Biochemist: The target is glucose-inhibited division protein B from Chromatocurvus halotolerans: MRHAAIIVALLSLIACTGDNAADVTLAQLAAQQDDYAGRQVVVSGTLRSHPDPLHYWIEDDAYHRVELDFPGDLTGREGEPLTVRGRFRYQPDRGRSIKVVSLE

The starting antibody Fv is: VH: EVKLVESGGGLVQPGGSLRLACATSGFTFSKYVMSWVRQPPGKALEWLGFIHSGKYGETTEYSASVKGRFTISRDNSQSSLYLQMNTLRAEDSATYYCARPGNTLIEGTGYWGQGTLVTVSA VL: DIVMTQSPSSLAVSAGEKVTMNCKSSQSLYGYSSERHYLAWYQQKPGQSPKLLIYWASTRESGVPDRFTGSGSGTDFALTISSVQAEDLAVYYCKQSYSTTTFGGGTKLEIK

The two are predicted to dock like this:
């Protein structure tokens, strides 16, 4: 009983971070970046890029941004609305990014 | 020797149009992202936009100040970059520079031309 | 857009002195994909086109003297000239290339 409850609680914490992504806005991520650091999120924005080095982000109309760490090809999709699911990362000297799991 | 030479500047009336060219030599033009930057007399530099190399589909991006009015294009066979400027305003008066990334291909404004002056005046 | 704020707007020093000028961005310039800060420094001498000095916040462009040092991270950056020379008379601009491109307002360096 005790061992099963502990295992369930630990598995629940791990599963919640992976399976129960928080549905957020870019403004929420910008305002509460420390609170969301390390968590799974679902967030939408307009895809943007900059060359050399080529990098991509999504942004809202107030220019809240998150960089996309995405292994796929986003070439030619600039200006599209995207919804991304992934692990949100933040550090004061590194800013905001998402390690993308899927595009929705 | 990397060389960038802007041309096509001059005096134009408000609401008019002008096409700038940047002739390049000394490098494989088609390989590089290219940018336009302007500087009003006595003021700071302002980036206007870039155009990707062919590897990345030659897509473009513009600053908010010129989006919808200016168009960047390139002709890789002539090693030339272009800026079509429409609906010109007095605040568009500036020296216009074309720019290429530095030796590492990492920074999009490493080499600059000498600039061409555009004056928008009634 | 990312706002770039340079300070001071101008300064005057004697040859041989050390100077530091600052650049602050409204958002982080760090790119996770490259592990670089997308911050560059440019020198524009009177009557000349701008010249790239520093990219990725701290990497000197080829041919730039080692007296020029870029530093900083995140949103706070500096350009230091360890021993100013007469030929360093210029306006210095920082530039972000994280989201579009934005130049700072410049720092004018004069030599007494």
């Amino acid at each position: 009983m005790r061992h099963a409850a502990i295992i369930v609680a630990l598995l629940s914490l791990i599963a919640c971070t992976g399976d129960n992504a928080a549905d957020v806005t870019l403004a929420q991520l910008a305002a509460q970046q420390d609170d969301y650091a390390g968590r799974q999120v679902v967030v939408s924005g307009t895809l943007r890029s900059h060359p050399d080095p080529l990098h991509y982000w999504i942004e809202d109309d107030a220019y809240h941004r998150v960089e996309l760490d995405f292994p796929g090809d986003l070439t030619g999709r600039e200006g599209e609305p995207l919804t991304v699911r992934g692990r949100f990362r933040y550090q004061p000297d590194r800013g905001r990014s998402i390690k993308v799991v899927s595009l929705e | 020797e990397v060389k960038l030479v802007e041309s096509g500047g001059g005096l134009v009336q408000p609401g008019g149009s002008l096409r700038l060219a940047c002739a390049t030599s000394g490098f494989t033009f088609s390989k590089y992202v290219m940018s336009w930057v302007r500087q009003p007399p006595g003021k700071a530099l302002e980036w206007l936009g870039f155009i990707h190399s062919g590897k990345y589909g030659e897509t473009t991006e513009y600053s908010a100040s010129v989006k919808g009015r200016f168009t960047i294009s390139r002709d890789n066979s002539q090693s030339s970059l272009y800026l079509q400027m429409n609906t010109l305003r007095a605040e568009d008066s500036a020296t216009y520079y074309c720019a290429r990334p530095g030796n590492t291909l990492i920074e999009g404004t490493g080499y600059w031309g000498q600039g061409t002056l555009v004056t928008v005046s009634a | 857009d990312i706002v770039m704020t340079q300070s001071p707007s101008s300064l005057a020093v004697s040859a041989g002195e050390k100077v530091t000028m600052n650049c602050k961005s409204s958002q982080s310039l760090y790119g996770y994909s490259s592990e670089r800060h997308y911050l560059a420094w440019y020198q524009q001498k009177p009557g000349q086109s701008p010249k790239l000095l520093i990219y990725w916040a701290s990497t000197r462009e080829s041919g730039v003297p080692d007296r020029f040092t870029g530093s900083g991270s995140g949103t706070d950056f500096a350009l230091t000239i360890s021993s100013v020379q007469a030929e360093d008379l210029a306006v210095y601009y920082c530039k972000q290339s994280y989201s579009t491109t934005t130049f700072g307002g410049g720092t004018k360096l004069e030599i007494k």

Where do they meet?

Structural biologist: Mainly at the target's residues 48–57, 65–67 and 89–97. All structures and binding outcomes here are computed, not measured. Numbering is sequential along each chain; HC and LC mark the binder's heavy and light chains.

Biochemist: Could LC S99P cost the binder some grip?

Structural biologist: Yes, the predicted grip loosens. In CDR-L3, Ser99 packs against target Trp57 and Arg65; with proline, no reliable pose emerges. Its ring may restrict the loop's backbone.

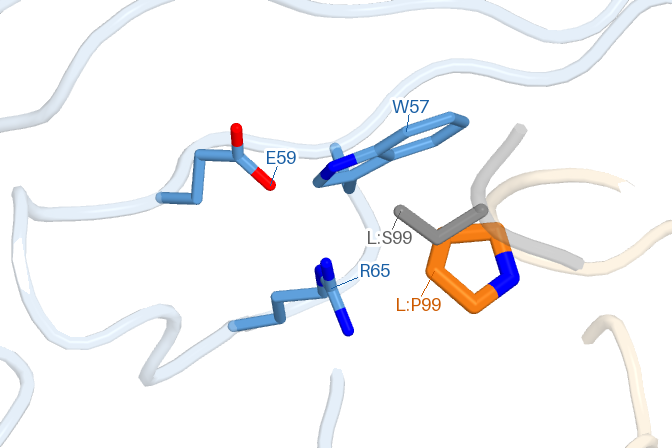
LC S99P near target Trp57 and Arg65, with the old side chain gray, the new orange and target residues blue. The close-ups each come from a single predicted structure, whose polar contacts are dashed; some don't hold up in repeat predictions, and the text doesn't count them.

Biochemist: Would LC S28A be a stronger or weaker candidate?

Structural biologist: Neither; it is predicted to be equivalent. This CDR-L1 residue trades a hydrogen bond to target Gly95's backbone for packing on Asp93 and Arg94, while LC Tyr98 loses some contacts. The hydroxyl seems dispensable.

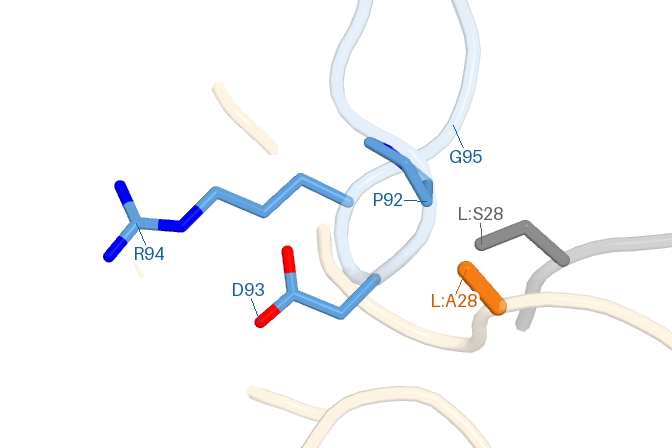
LC S28A with target Asp93, Arg94 and Gly95.

Biochemist: Is HC V33R/LC Y30K likely to gain or lose affinity?

Structural biologist: Likely to lose a great deal, and the pose becomes uncertain. In the parent sequence, Val33 in CDR-H1 rests on target Pro51, and Tyr30 in CDR-L1 on Arg94. Either new positive charge could be unwelcome.

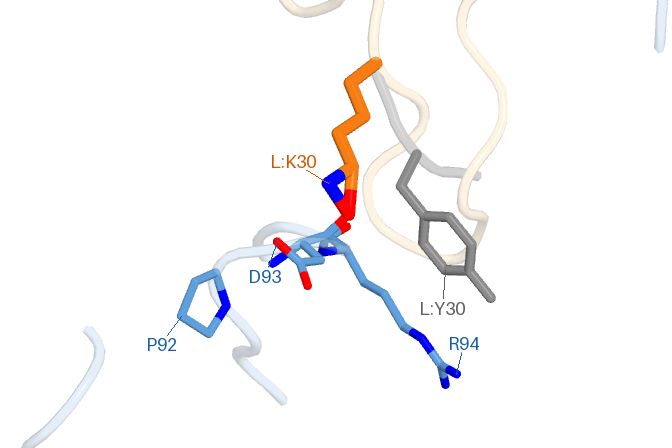
LC Y30K with target Asp93 and Arg94.

Biochemist: My colleague thinks LC Y30F/T100G binds more poorly than the parent sequence. Is that true?

Structural biologist: Yes, much more poorly in the prediction, with no dependable pose. Phenylalanine keeps the ring that meets target Arg94. Thr100's backbone hydrogen-bonds to target His50, and glycine might slacken CDR-L3 there, but the two effects are entangled.

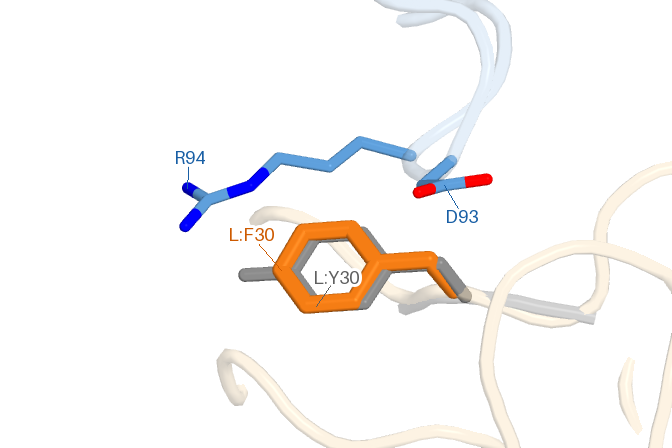
LC Y30F with target Asp93 and Arg94.

Biochemist: What happens to binding with HC Y56H?

Structural biologist: It likely stays put. Like tyrosine, histidine in CDR-H2 touches target Leu54, and it adds Thr75 and a hydrogen bond to Glu78. Hydrogen bonds lost from LC Ser97 and Tyr98 may offset that.

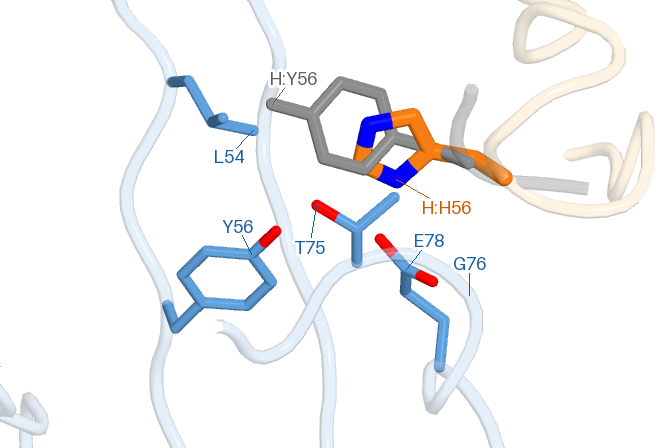
HC Y56H with target Leu54, Thr75 and Glu78, the old binder laid onto the new pose.

Biochemist: Which way does affinity move with LC Y30Q?

Structural biologist: Sharply downward in the model, which cannot place the binder confidently. This mutation stands alone, so Tyr30 matters, probably because a flat ring supports target Arg94 better than a flexible amide does.

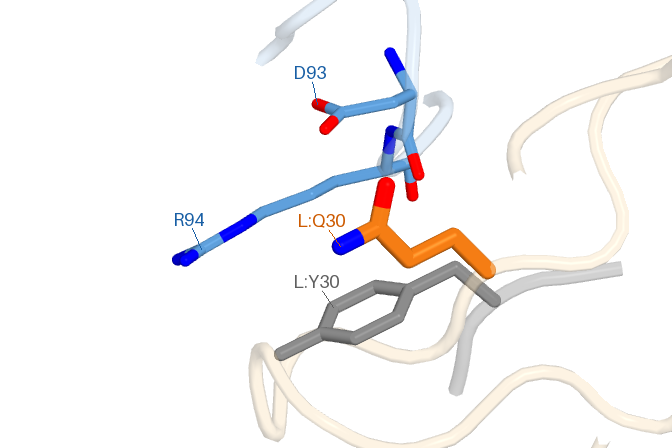
LC Y30Q with target Asp93 and Arg94, the variant laid onto the earlier pose.

Biochemist: Could HC Y56R/LC T101I weaken the grip?

Structural biologist: No, the predicted grip tightens greatly, and this becomes the parent sequence. The contacts don't explain it. Where tyrosine packs on target Leu54, arginine only grazes Leu54 and Glu78, and Ile101 in CDR-L3 gives up threonine's hydrogen bond to target His50.

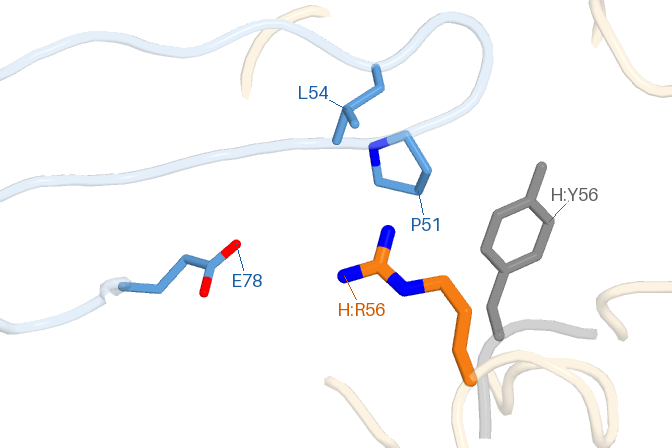
HC Y56R with target Leu54 and Glu78, the old binder laid onto the new pose.

Biochemist: Is HC R56F/LC Y98H a stronger or weaker candidate?

Structural biologist: Far weaker, by prediction, and the pose shifts. Phe56 touches target Thr75 but offers Glu78 no countercharge. In CDR-L3, His98 keeps tyrosine's backbone bond to target His55 but loses its packing on His55, Trp57 and Arg65 and its hydrogen bond to Glu67. Either change could be responsible.

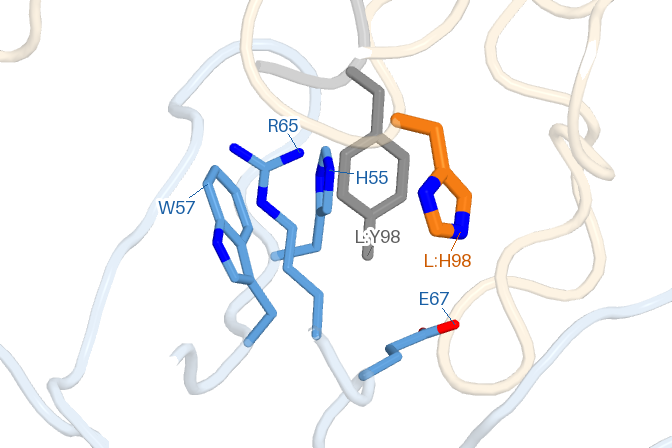
LC Y98H with target His55, Trp57, Arg65 and Glu67.

Biochemist: Should HC F50Y/LC Y30W gain or lose affinity?

Structural biologist: It is expected to lose heavily. Tyr50 in CDR-H2 still packs on target His50 and Pro51, adding a hydrogen bond to His50, and Trp30 still meets Arg94. Extra bulk might be costly, but the contacts show no cause.

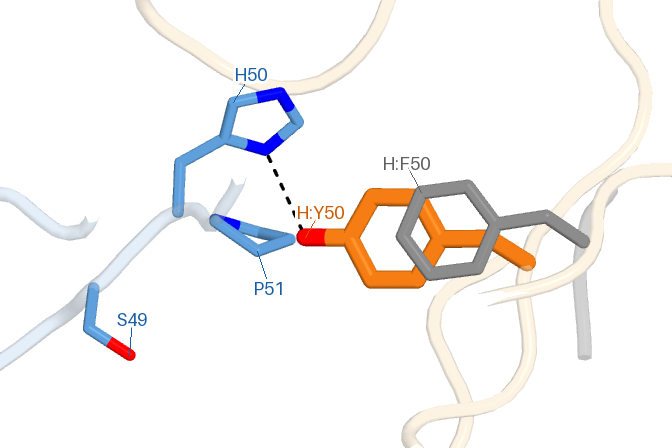
HC F50Y with target His50 and Pro51.

Biochemist: Is my colleague right that LC G31A/Y98H binds more poorly?

Structural biologist: Yes, predicted binding falls steeply, with no trustworthy pose. Gly31 in CDR-L1 just brushes target Glu67, and a methyl might crowd that turn. Both variants carrying His98 fare badly, which suggests, without proving, that tyrosine's reach matters.

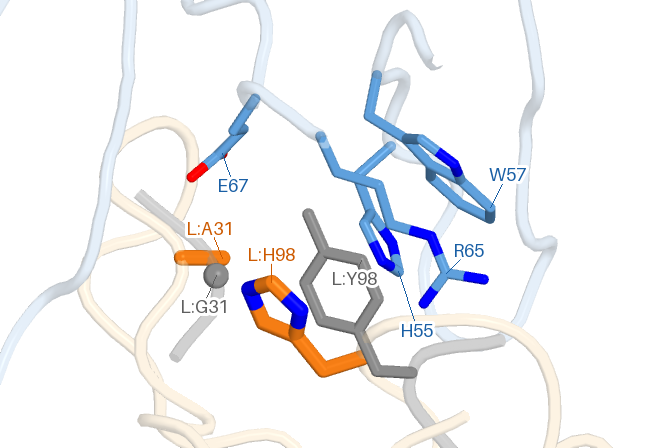
LC G31A/Y98H with target His55, Trp57, Arg65 and Glu67.

Biochemist: What does LC S99Y do to binding?

Structural biologist: It likely goes up, making this the parent sequence. Serine here touches only target Trp57; tyrosine packs on Trp57 and Arg65 and hydrogen-bonds to Glu67's backbone. CDR-L1 contacts also rearrange. The long ring seems to fill space while placing its hydroxyl at a strand's edge.

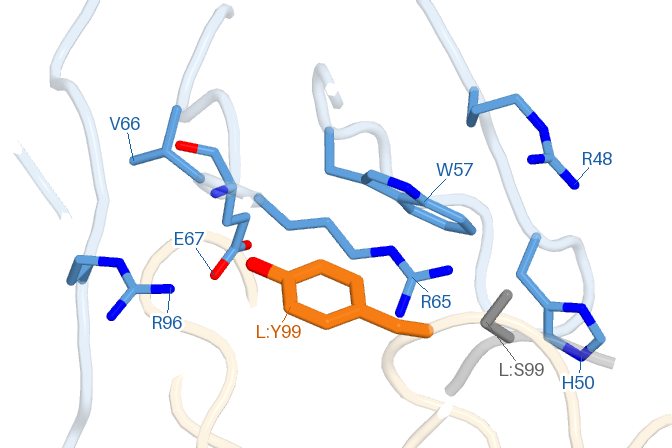
LC S99Y with target Trp57, Arg65 and Glu67.

Biochemist: Which direction does affinity take with LC S97A/Y99I?

Structural biologist: Downward, the model says. In CDR-L3, Ala97 loses serine's backbone bond to target His55 and scarcely reaches His50 or His55. Ile99 keeps the packing on target Trp57 and Arg65 but cannot hydrogen-bond to Glu67. Either loss may count.

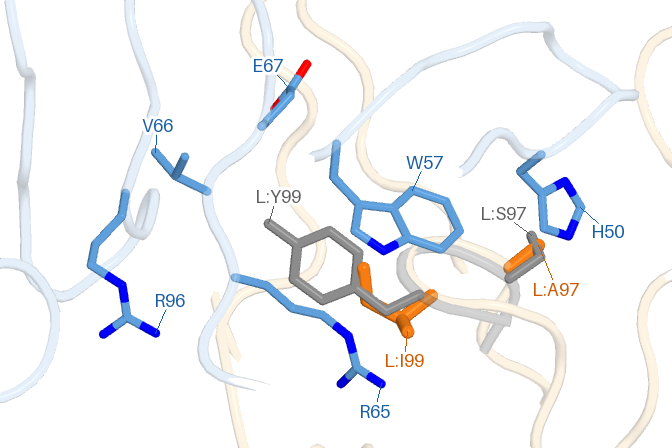
LC S97A/Y99I with target His50, Trp57, Arg65 and Glu67.

Biochemist: Could LC S97T/I101T loosen the grip?

Structural biologist: No, the modelled grip tightens, and both mutations enter the parent sequence. Thr97 retains the backbone bond to target His55, packs on His50 and Asp52, and hydrogen-bonds to Asp52's backbone. Thr101 replaces packing on His50 with the original hydrogen bond. Small hydroxyl side chains seem to suit this polar patch, though the credit cannot be divided.

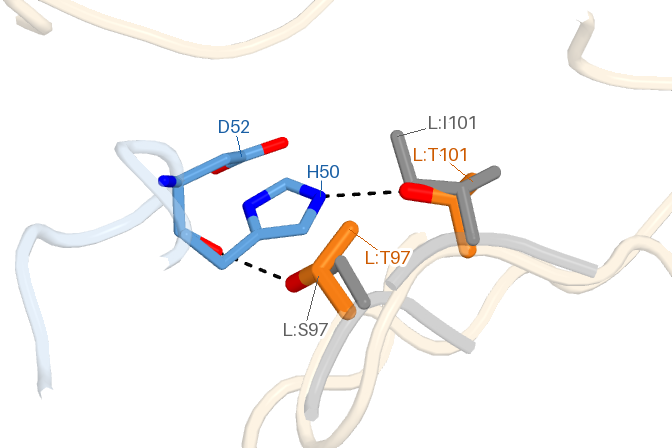
LC S97T/I101T with target His50 and Asp52.

Biochemist: Would HC G108L/LC Y30F be stronger or weaker?

Structural biologist: Neither; the predictions are comparable. Unlike glycine, Leu108 in CDR-H3 packs on target Asp52 and bonds to it through the backbone. Phe30 still meets target Arg94. Unless the effects cancel, tyrosine's hydroxyl is optional, which casts suspicion on LC T100G in the earlier pair.

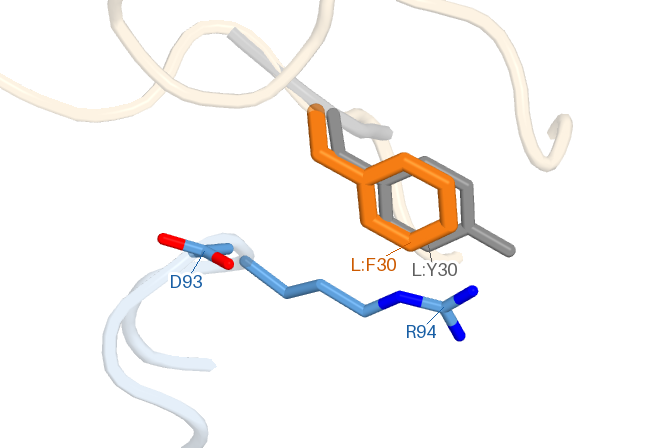
LC Y30F with target Asp93 and Arg94.

Biochemist: Assess whether HC R56G/LC Y99I gains or loses affinity.

Structural biologist: A large loss is likely. In this parent sequence, Arg56 packs on target Leu54, hydrogen-bonds to target Tyr56 and Thr75, and forms a salt bridge with Glu78; glycine merely skims Thr75. Ile99 again lacks the bond to target Glu67. Both losses plausibly contribute.

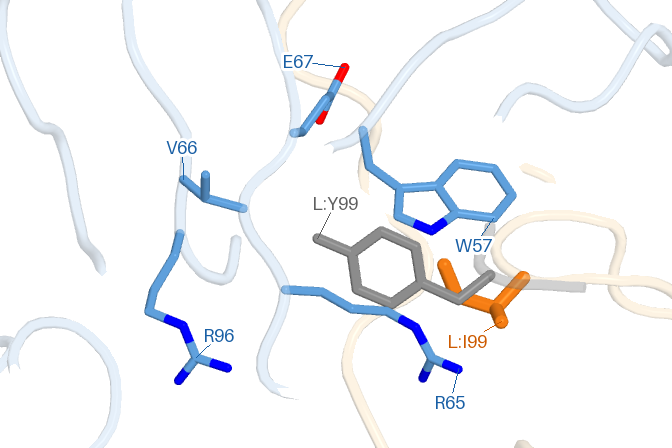
LC Y99I with target Trp57, Arg65 and Glu67.

Biochemist: My colleague expects poorer binding from HC H52L/N103E. Do you agree?

Structural biologist: No, computed binding is comparable. Leucine in CDR-H2 rests on target Pro51 as histidine does, so simple packing may suffice. Position 103 in CDR-H3 makes no lasting contact with either side chain.

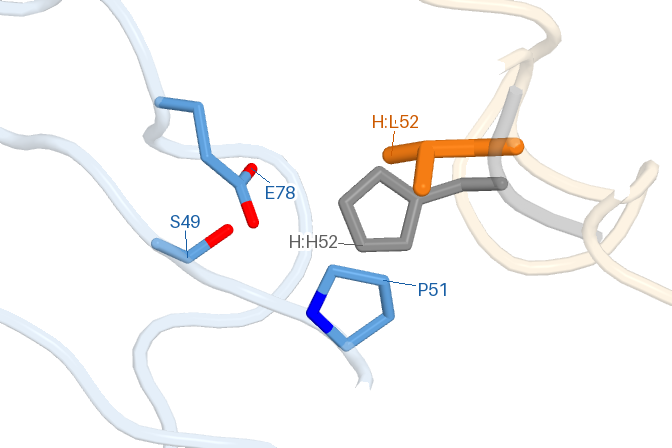
HC H52L with target Ser49, Pro51 and Glu78.

Biochemist: What happens to binding with LC T97E/T101G?

Structural biologist: It likely drops a long way. Glu97 keeps its contacts with target His50 and His55 but loses Asp52, whose like charge may repel it. Gly101 has no hydroxyl for His50. Neither mutation is isolated.

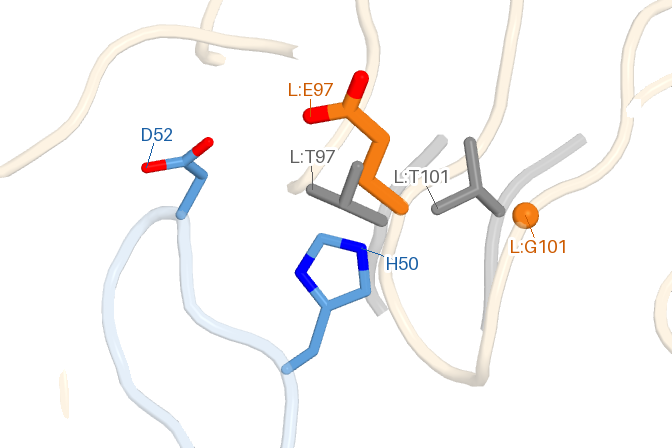
LC T97E/T101G with target His50 and Asp52.

Biochemist: Which design is best overall?

Structural biologist: The one carrying HC Y56R and LC S97T/S99Y, predicted to bind far better than the start, with a confidently modelled interface: VH: EVKLVESGGGLVQPGGSLRLACATSGFTFSKYVMSWVRQPPGKALEWLGFIHSGKRGETTEYSASVKGRFTISRDNSQSSLYLQMNTLRAEDSATYYCARPGNTLIEGTGYWGQGTLVTVSA VL: DIVMTQSPSSLAVSAGEKVTMNCKSSQSLYGYSSERHYLAWYQQKPGQSPKLLIYWASTRESGVPDRFTGSGSGTDFALTISSVQAEDLAVYYCKQTYYTTTFGGGTKLEIK

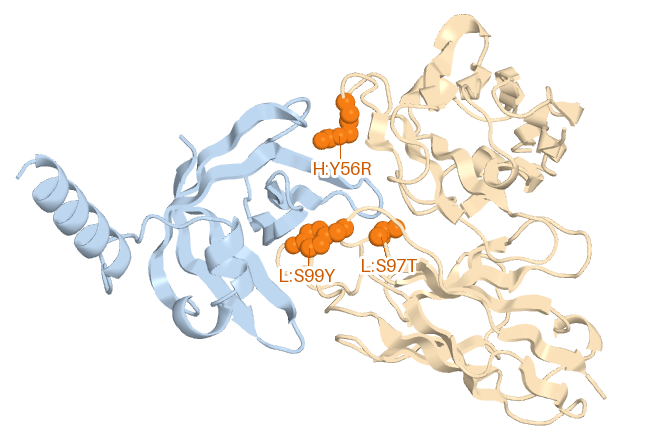
The final complex, target pale blue and binder pale orange, with side chains that differ from the start as orange spheres.

Biochemist: So what does this target want?

Structural biologist: The predictions favor aromatic rings along its arginine-rich surface: LC Tyr30, or perhaps phenylalanine, on target Arg94, and LC Tyr99 on Trp57 and Arg65, with its hydroxyl reaching Glu67's backbone. Those two positions have the clearest evidence. LC Tyr98 also engages target His55 and Glu67, while LC Tyr32 and Ser33, both untested, bond to Glu67.

Around target His50 and Asp52, the favored designs have threonines at LC 97, 100 and 101. HC Val33, Phe50 and either histidine or leucine at 52 cover target Pro51, and HC Arg56 supplies a positive charge for target Glu78.

Avoid proline at LC 99 and glutamine at LC 30. On the less certain evidence of paired mutations, also avoid histidine at LC 98, isoleucine at LC 99, an acid at LC 97, glycine at LC 100, LC 101 or HC 56, and extra bulk at LC 30, LC 31, HC 33 or HC 50. An added contact alone does not ensure better predicted binding.